Mutating a minibinder against a GNAT acetyltransferase

A tryptophan on a helix, in a site rich in acidic residues, was the most distinctive feature of this target, a GNAT family acetyltransferase from the Terrabacteria group. All structures and binding changes here were predicted, not measured.

Target: MDTPIRPLTRAEIVSPAFGPLLWEAASVDADALMHIRDVELPHLEVIGSADDAGDVVGFAAFARHRDHLELHYLAVSETARGAGLGSRLIDAVRAADPPLPLRAETDDDAVDFYRTLGFTVTGAPRDARWPARRRYRCEMPPREASA

Starting 94-residue binder: PVSPAFLSHFSPATREAIRAGALSAFAPVVERAQRAFEVLVRNGVVPPRPPGASGPAPEPPPRRRLTPEERAAMRELLEDIDELERAFRERRAA

Predicted structure:
Amino acid sequence: MDTPIRPLTRAEIVSPAFGPLLWEAASVDADALMHIRDVELPHLEVIGSADDAGDVVGFAAFARHRDHLELHYLAVSETARGAGLGSRLIDAVRAADPPLPLRAETDDDAVDFYRTLGFTVTGAPRDARWPARRRYRCEMPPREASA
Amino acid sequence: PVSPAFLSHFSPATREAIRAGALSAFAPVVERAQRAFEVLVRNGVVPPRPPGASGPAPEPPPRRRLTPEERAAMRELLEDIDELERAFRERRAA
């Protein structure tokens, strides 16, 4: 049974089940996990889905800008893989402002996941903190108006 | 005694309360949280020192799934932090 994708409540975001998903989404900032949860996420739109036990099984966190949507975090739990939840999350993010393109940045470890979701991937400047790591810019065009 | 890195995951007020022994009835919760934190540090999931320590940031590990042990430790740590933060708020309100 597909659970709906909707805004997550603060209770869900601070729940213990959310922590592992957030860590997997944040990668290079694992040492800042509580800061992301308690300071950064309150300023982002956070959408996701929860199972019957109330545990979040996937989420996306994004910001709206004048000329694009910016995806900050995206994760799908191991138990929810194979059900298309990642694509449904991306569709829900794009639906927040259909005229805007969706942009993200990622690394070698996650870039194939973004390609599978349908992003166009190009090179991005390296992060000065980790100059040996390649970065990628990921983009989807605006949702098209019907025919 | 609890390390500064462990305490950095708490609000400043709760951190001080733990240091001062003001939450002594919750000592078992603090001990469980410390054990969970040590698992996460040992496995490279969280750093062994508090944020803002001087020196260049180490190269982060490759992006990966947490193992079942790491996931359990993360859930335990977050539950215990939330319990201790709640305990401090309730103590202050009394």

That tryptophan, W23, initially met binder residues V45, R64 and L66 in a long loop and M74 in helix 4. Each mutant was built on, and compared with, the best design so far. Mutated residues belong to the binder, and their contact partners to the target.

1. I81->M and E85->R changed helix 4, where I81 rested against target M34 and E85 had no stable partner. Together they greatly tightened predicted binding and were kept. Both new side chains touched M34, and R85 formed a salt bridge with D38, which plausibly outweighed repulsion from target R37.

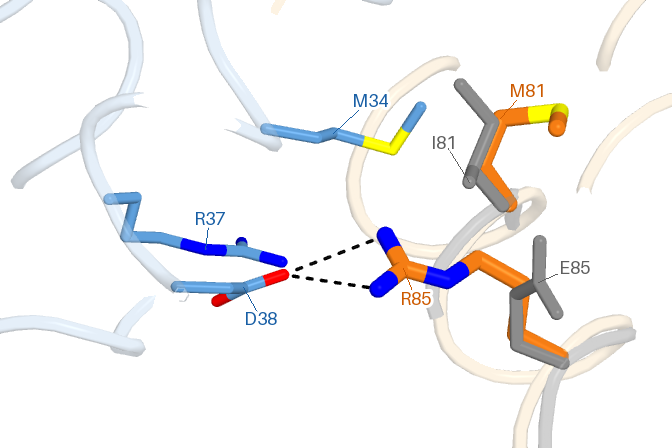
E85->R and I81->M by target M34, R37 and D38, with the old binder overlaid on the new pose (old side chains gray, new orange, target blue). Only one of the repeated predictions is pictured each time, with dashes for its possible hydrogen bonds; some don't hold up in repeat predictions, and the text doesn't count them.

2. V46->F replaced a loop valine that grazed target D29, and R75->E a helix 4 arginine lying against P16 and P20. With both, the binder was expected to bind more tightly, and they were carried forward. F46 covered V28, D29 and A30, while E75 added A17. The ring probably filled space that valine could not reach, though neither mutation was tested alone.

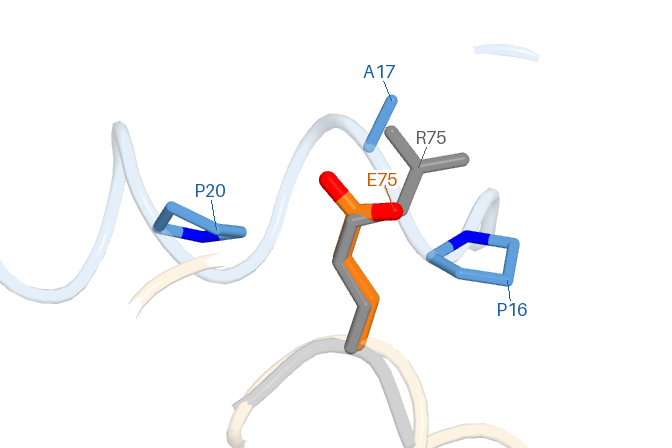
R75->E by target P16, A17 and P20.

3. Next came T14->D, F37->L and P62->A. T14 in helix 2 skimmed target D31, F37 in helix 3 had no lasting contact, and loop P62 brushed W23, S27 and D109. The trio was flagged as probably tighter in the model and retained. Binder F46 gained W23, but D14 sat near the like-charged D31, and the mutated residues' own contacts did not explain the gain.

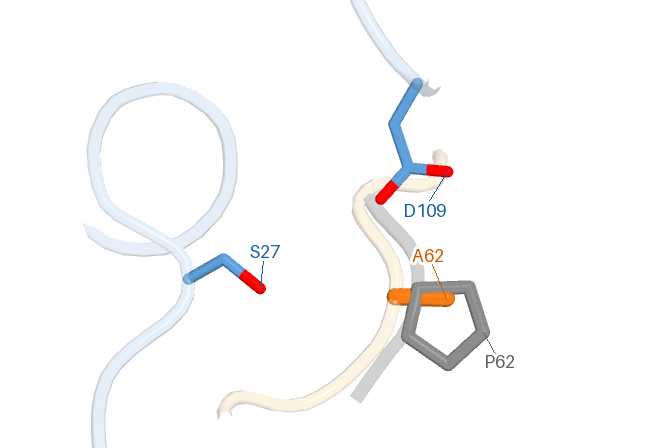
P62->A by target S27 and D109.

4. L37->N and F88->D altered helical residues with no stable target contact, while A62->P reverted a position at the interface's edge. The predicted result was a setback. Binder F46 lost W23 and V28. Replacing two hydrophobic residues with polar ones may have disturbed the binder's own packing.

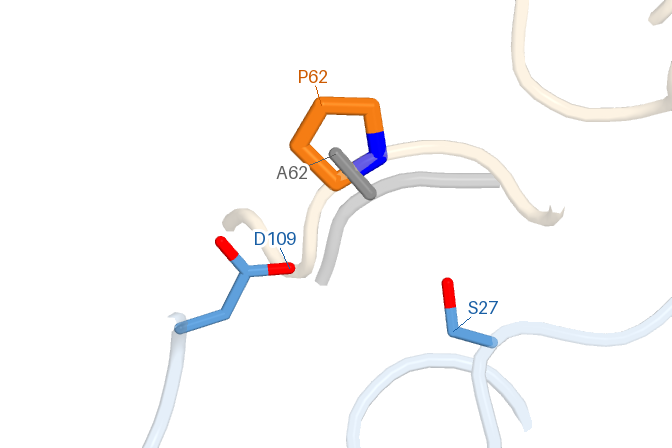
A62->P by target S27 and D109.

5. H9->Y changed a helix 1 residue grazing target A30 and D31, and P60->R a loop proline that lay on W130 and hydrogen-bonded to R133 through its backbone. According to the model, the pair likely diminished binding. That came despite Y9 bonding to D29 and R60 pairing with D107. Lost proline rigidity or repulsion from target R135 may have cost more.

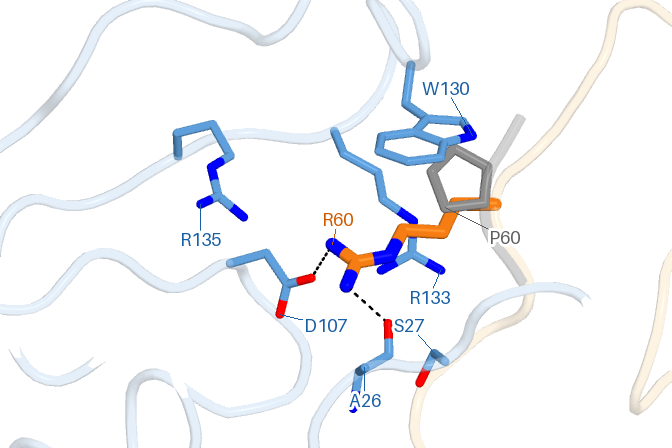
P60->R by target A26, D107, W130, R133 and R135.

6. P47->N replaced a loop contact with target D29, and L78->Y a helix 4 contact with L33 and M34. This mutant fell far short of the best design so far in prediction. N47 and Y78 both made hydrogen bonds, but binder F10 lost M34 and binder R49 lost its salt bridge to D29. A bulkier ring or looser loop might have displaced them.

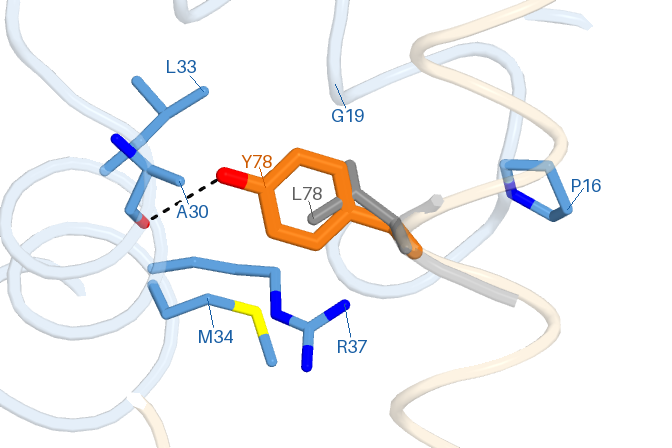
L78->Y by target A30, L33 and M34.

7. V45->L, R63->Y and L66->S all fell in the loop. V45 and L66 touched target W23, while R63 paired with D107 and bonded to the backbone of A25. Introducing them loosened modelled binding sharply. Y63 merely rested on E24, S66 gave up P20 and W23, and L45 lost its backbone bond to W23. Losses of charge pairing and hydrophobic cover probably both mattered.

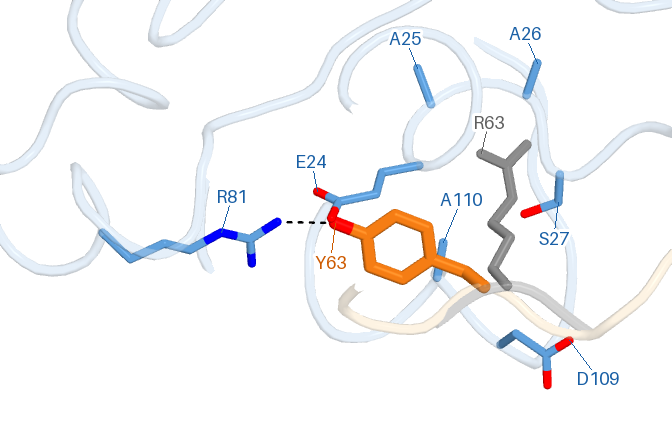
R63->Y by target E24, A25, D109 and A110.

8. E59->Q, L66->M and L77->W came together. Loop E59 touched target W130 and paired with R133, L66 covered P20 and W23, and helix 4's L77 skimmed A30. The mutant was expected to bind far less tightly. M66 kept its contacts and W77 settled on A30, but neutral Q59 lost W130 and the salt bridge, one possible cause.

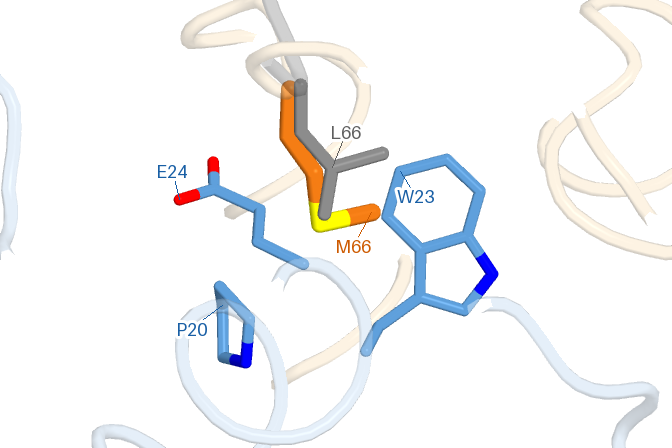
L66->M by target P20, W23 and E24.

9. R49->H, P60->E and R64->I changed loop residues that respectively paired with target D29, engaged W130 and R133, and leaned on W23. The prediction flagged them as probably looser. The binder shifted, leaving all three with little or no contact. Removing two arginines and adding an acid may have suited this acidic surface poorly.

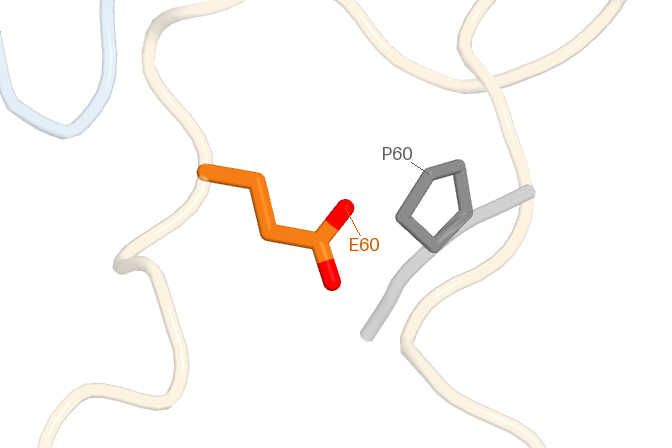
P60->E, with the old binder overlaid on the new pose and no target residue near enough to draw.

10. R64->M and R85->Q replaced the arginines at target W23 and D38, respectively. In sum, they were a large predicted setback. M64 moved to D109 and A110, and Q85 only brushed M34. Uncovering W23, losing the D38 salt bridge, or both could have been responsible.

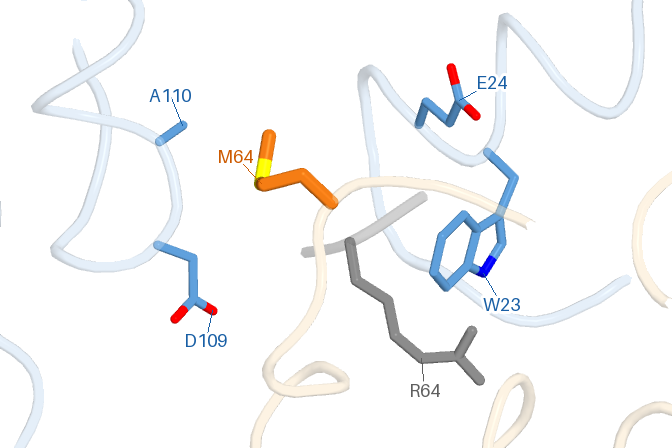
R64->M by target W23, E24, D109 and A110.

11. R64->A and M74->R altered two neighbors of target W23, with M74 also touching G19, P20 and L33. By the model's account, they likely diminished binding severely. No reliable bound arrangement emerged, so new contacts could not be read. A charge in methionine's nonpolar niche was a plausible problem, as was shortening residue 64.

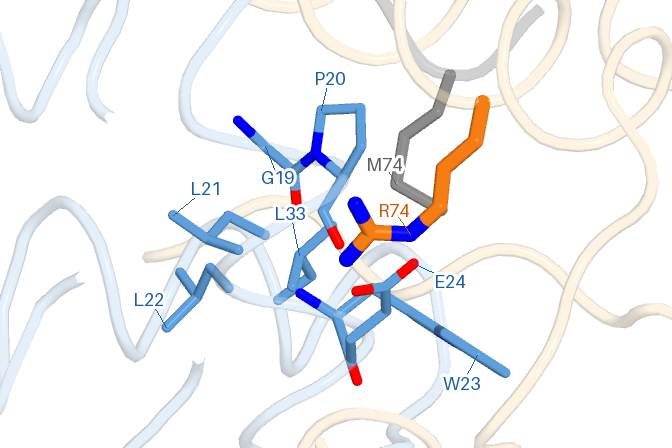
M74->R overlaid on the earlier pose, by target G19, P20, W23 and L33.

12. E70->D and E75->R lay in helix 4, where E70 had no regular partner and E75 touched target P16, A17 and P20. The binder bearing them was predicted to perform like the best design so far, which stayed unchanged. R75 still reached P16 and A17. Charge seemed unimportant there, pointing to F46 as the likelier source of mutant 2's gain.

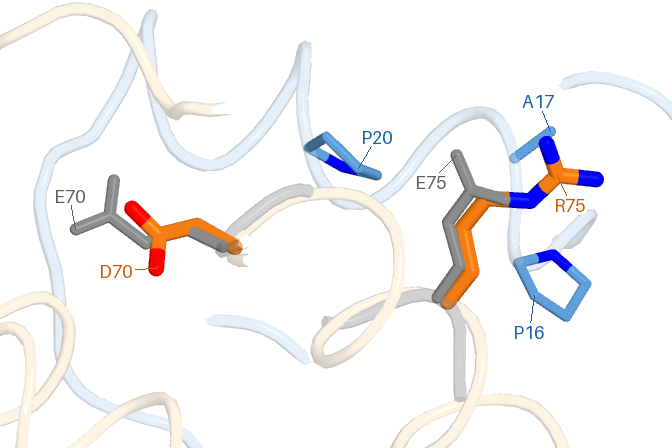
E75->R and E70->D with target P16, A17 and P20.

13. R64->W, M74->F and R85->F put aromatics in place of two contacts with target W23 and the salt bridge to D38. Built into the binder, they greatly weakened predicted binding. The model could not place this mutant with confidence. Crowding around W23 and the missing charge at 85 were both possible reasons.

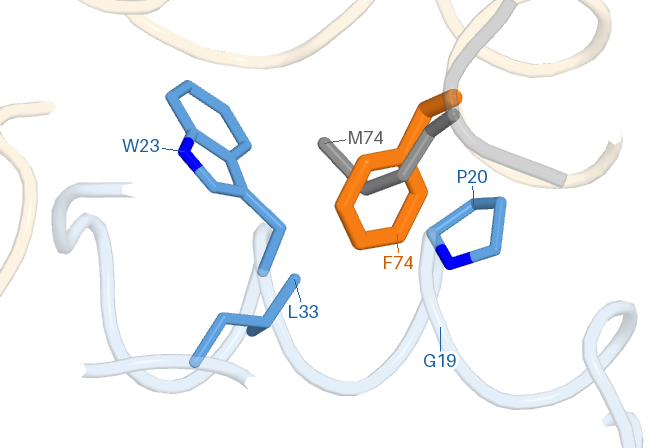
M74->F overlaid on the earlier pose, by target G19, P20, W23 and L33.

14. F46->P replaced the ring spanning target W23, V28, D29 and A30, and P60->R the proline on W130. With these, much weaker binding was expected. R60 kept W130 but lay near the positive R135, P46 had no stable contact, and binder V45 lost its backbone bond to W23. Removing the ring probably compounded any cost of R60.

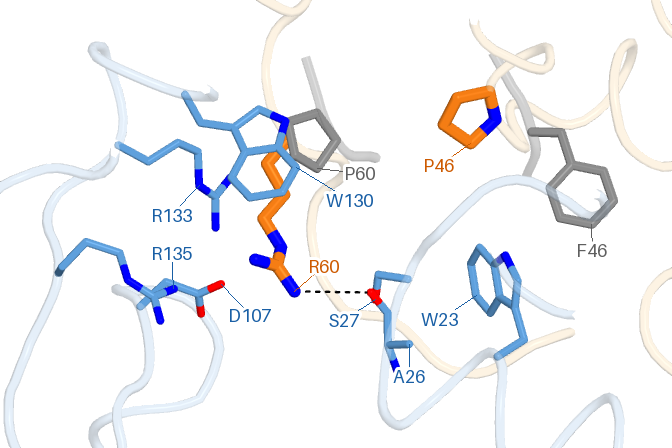
P60->R and F46->P with target W23, W130, R133 and R135.

15. P60->I and R85->N changed the residues meeting target W130 and R133, and D38, respectively. The model flagged this pair as probably far looser. I60 traded its partners for S27, and N85 only grazed M34. Hydrophobicity was perhaps no substitute for proline's shape, and the short, neutral asparagine could not form a salt bridge.

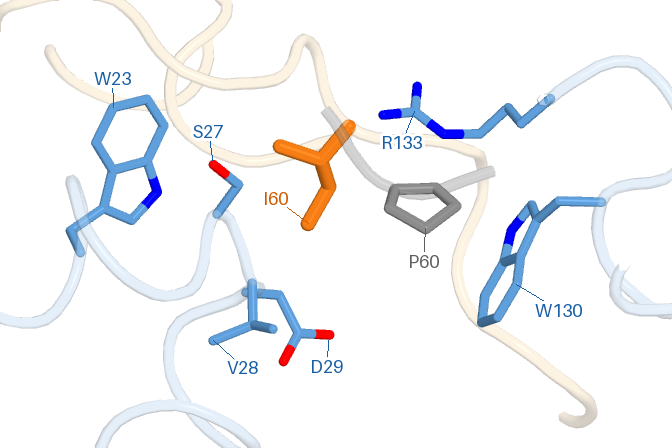
P60->I by target S27, W130 and R133.

16. L7->V changed a helix 1 residue without steady target contact, alongside F46->L at the patch beside target W23 and P60->R at W130. The computed verdict was a major setback. L46 held only D29, and R60 lost the backbone bond to R133 while sitting near R135. Leucine apparently lacked phenylalanine's reach, though the effects could not be separated.

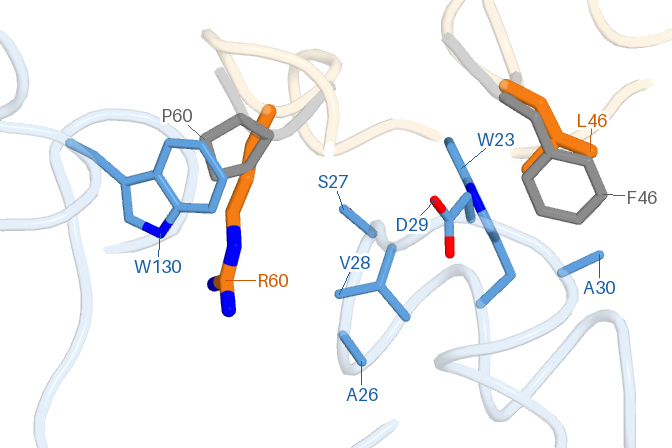
P60->R and F46->L with target W23, V28, D29, A30 and W130.

17. A62->P and E75->R restored starting residues where A62 brushed target W23, S27 and D109, and E75 touched P16, A17 and P20. From the model, they likely had no effect on binding, and they were not kept. Both positions held the same contacts, and their tolerance suggested that mutant 3 owed more to T14->D or F37->L.

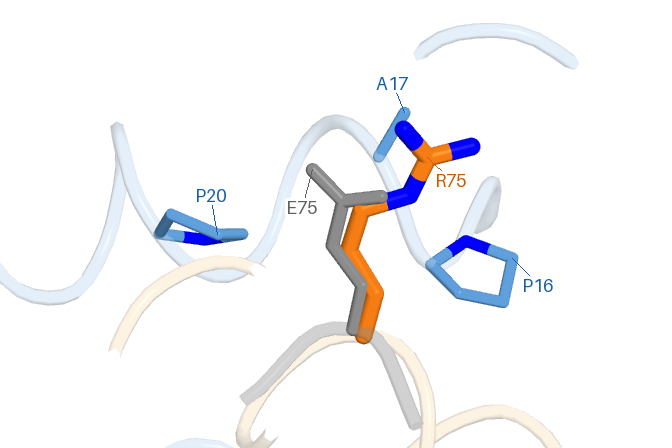
E75->R by target P16, A17 and P20.

The best design overall was mutant 3, carrying T14->D, F37->L, V46->F, P62->A, R75->E, I81->M and E85->R. It was predicted to bind far better than the start, with a confidently modelled interface.

Final binder: PVSPAFLSHFSPADREAIRAGALSAFAPVVERAQRALEVLVRNGVFPPRPPGASGPAPEPPARRRLTPEERAAMEELLEDMDELRRAFRERRAA

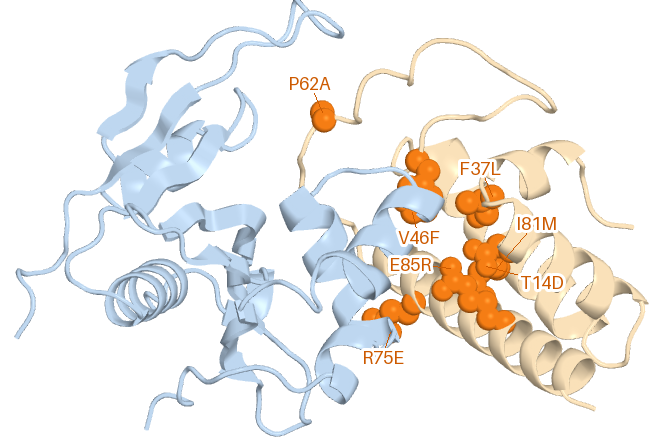
The final complex, with the target pale blue, the binder pale orange and side chains that differ from the start as orange spheres.

The predictions favored close packing around target W23 by binder V45, F46, R64, L66 and M74, with a broad ring at 46, long flexible chains at 64 and 74, and aliphatic ones at 45 and 66. Nonpolar binder L78 and M81 covered target M34, and proline at 60 suited target W130. Around these, the favored design paired binder R49, R63, R65 and R85 with target D29, D107, E24 and D38, and binder E59 and D82 with target R133 and R37. Binder positions 62, 70 and 75 tolerated the swaps tried.

Because mutations came in groups, individual roles remained inferences. Still, the predictions argued against shrinking binder F46, replacing P60, removing salt bridges, putting charge or a ring at 74, or trading established packing for extra hydrogen bonds.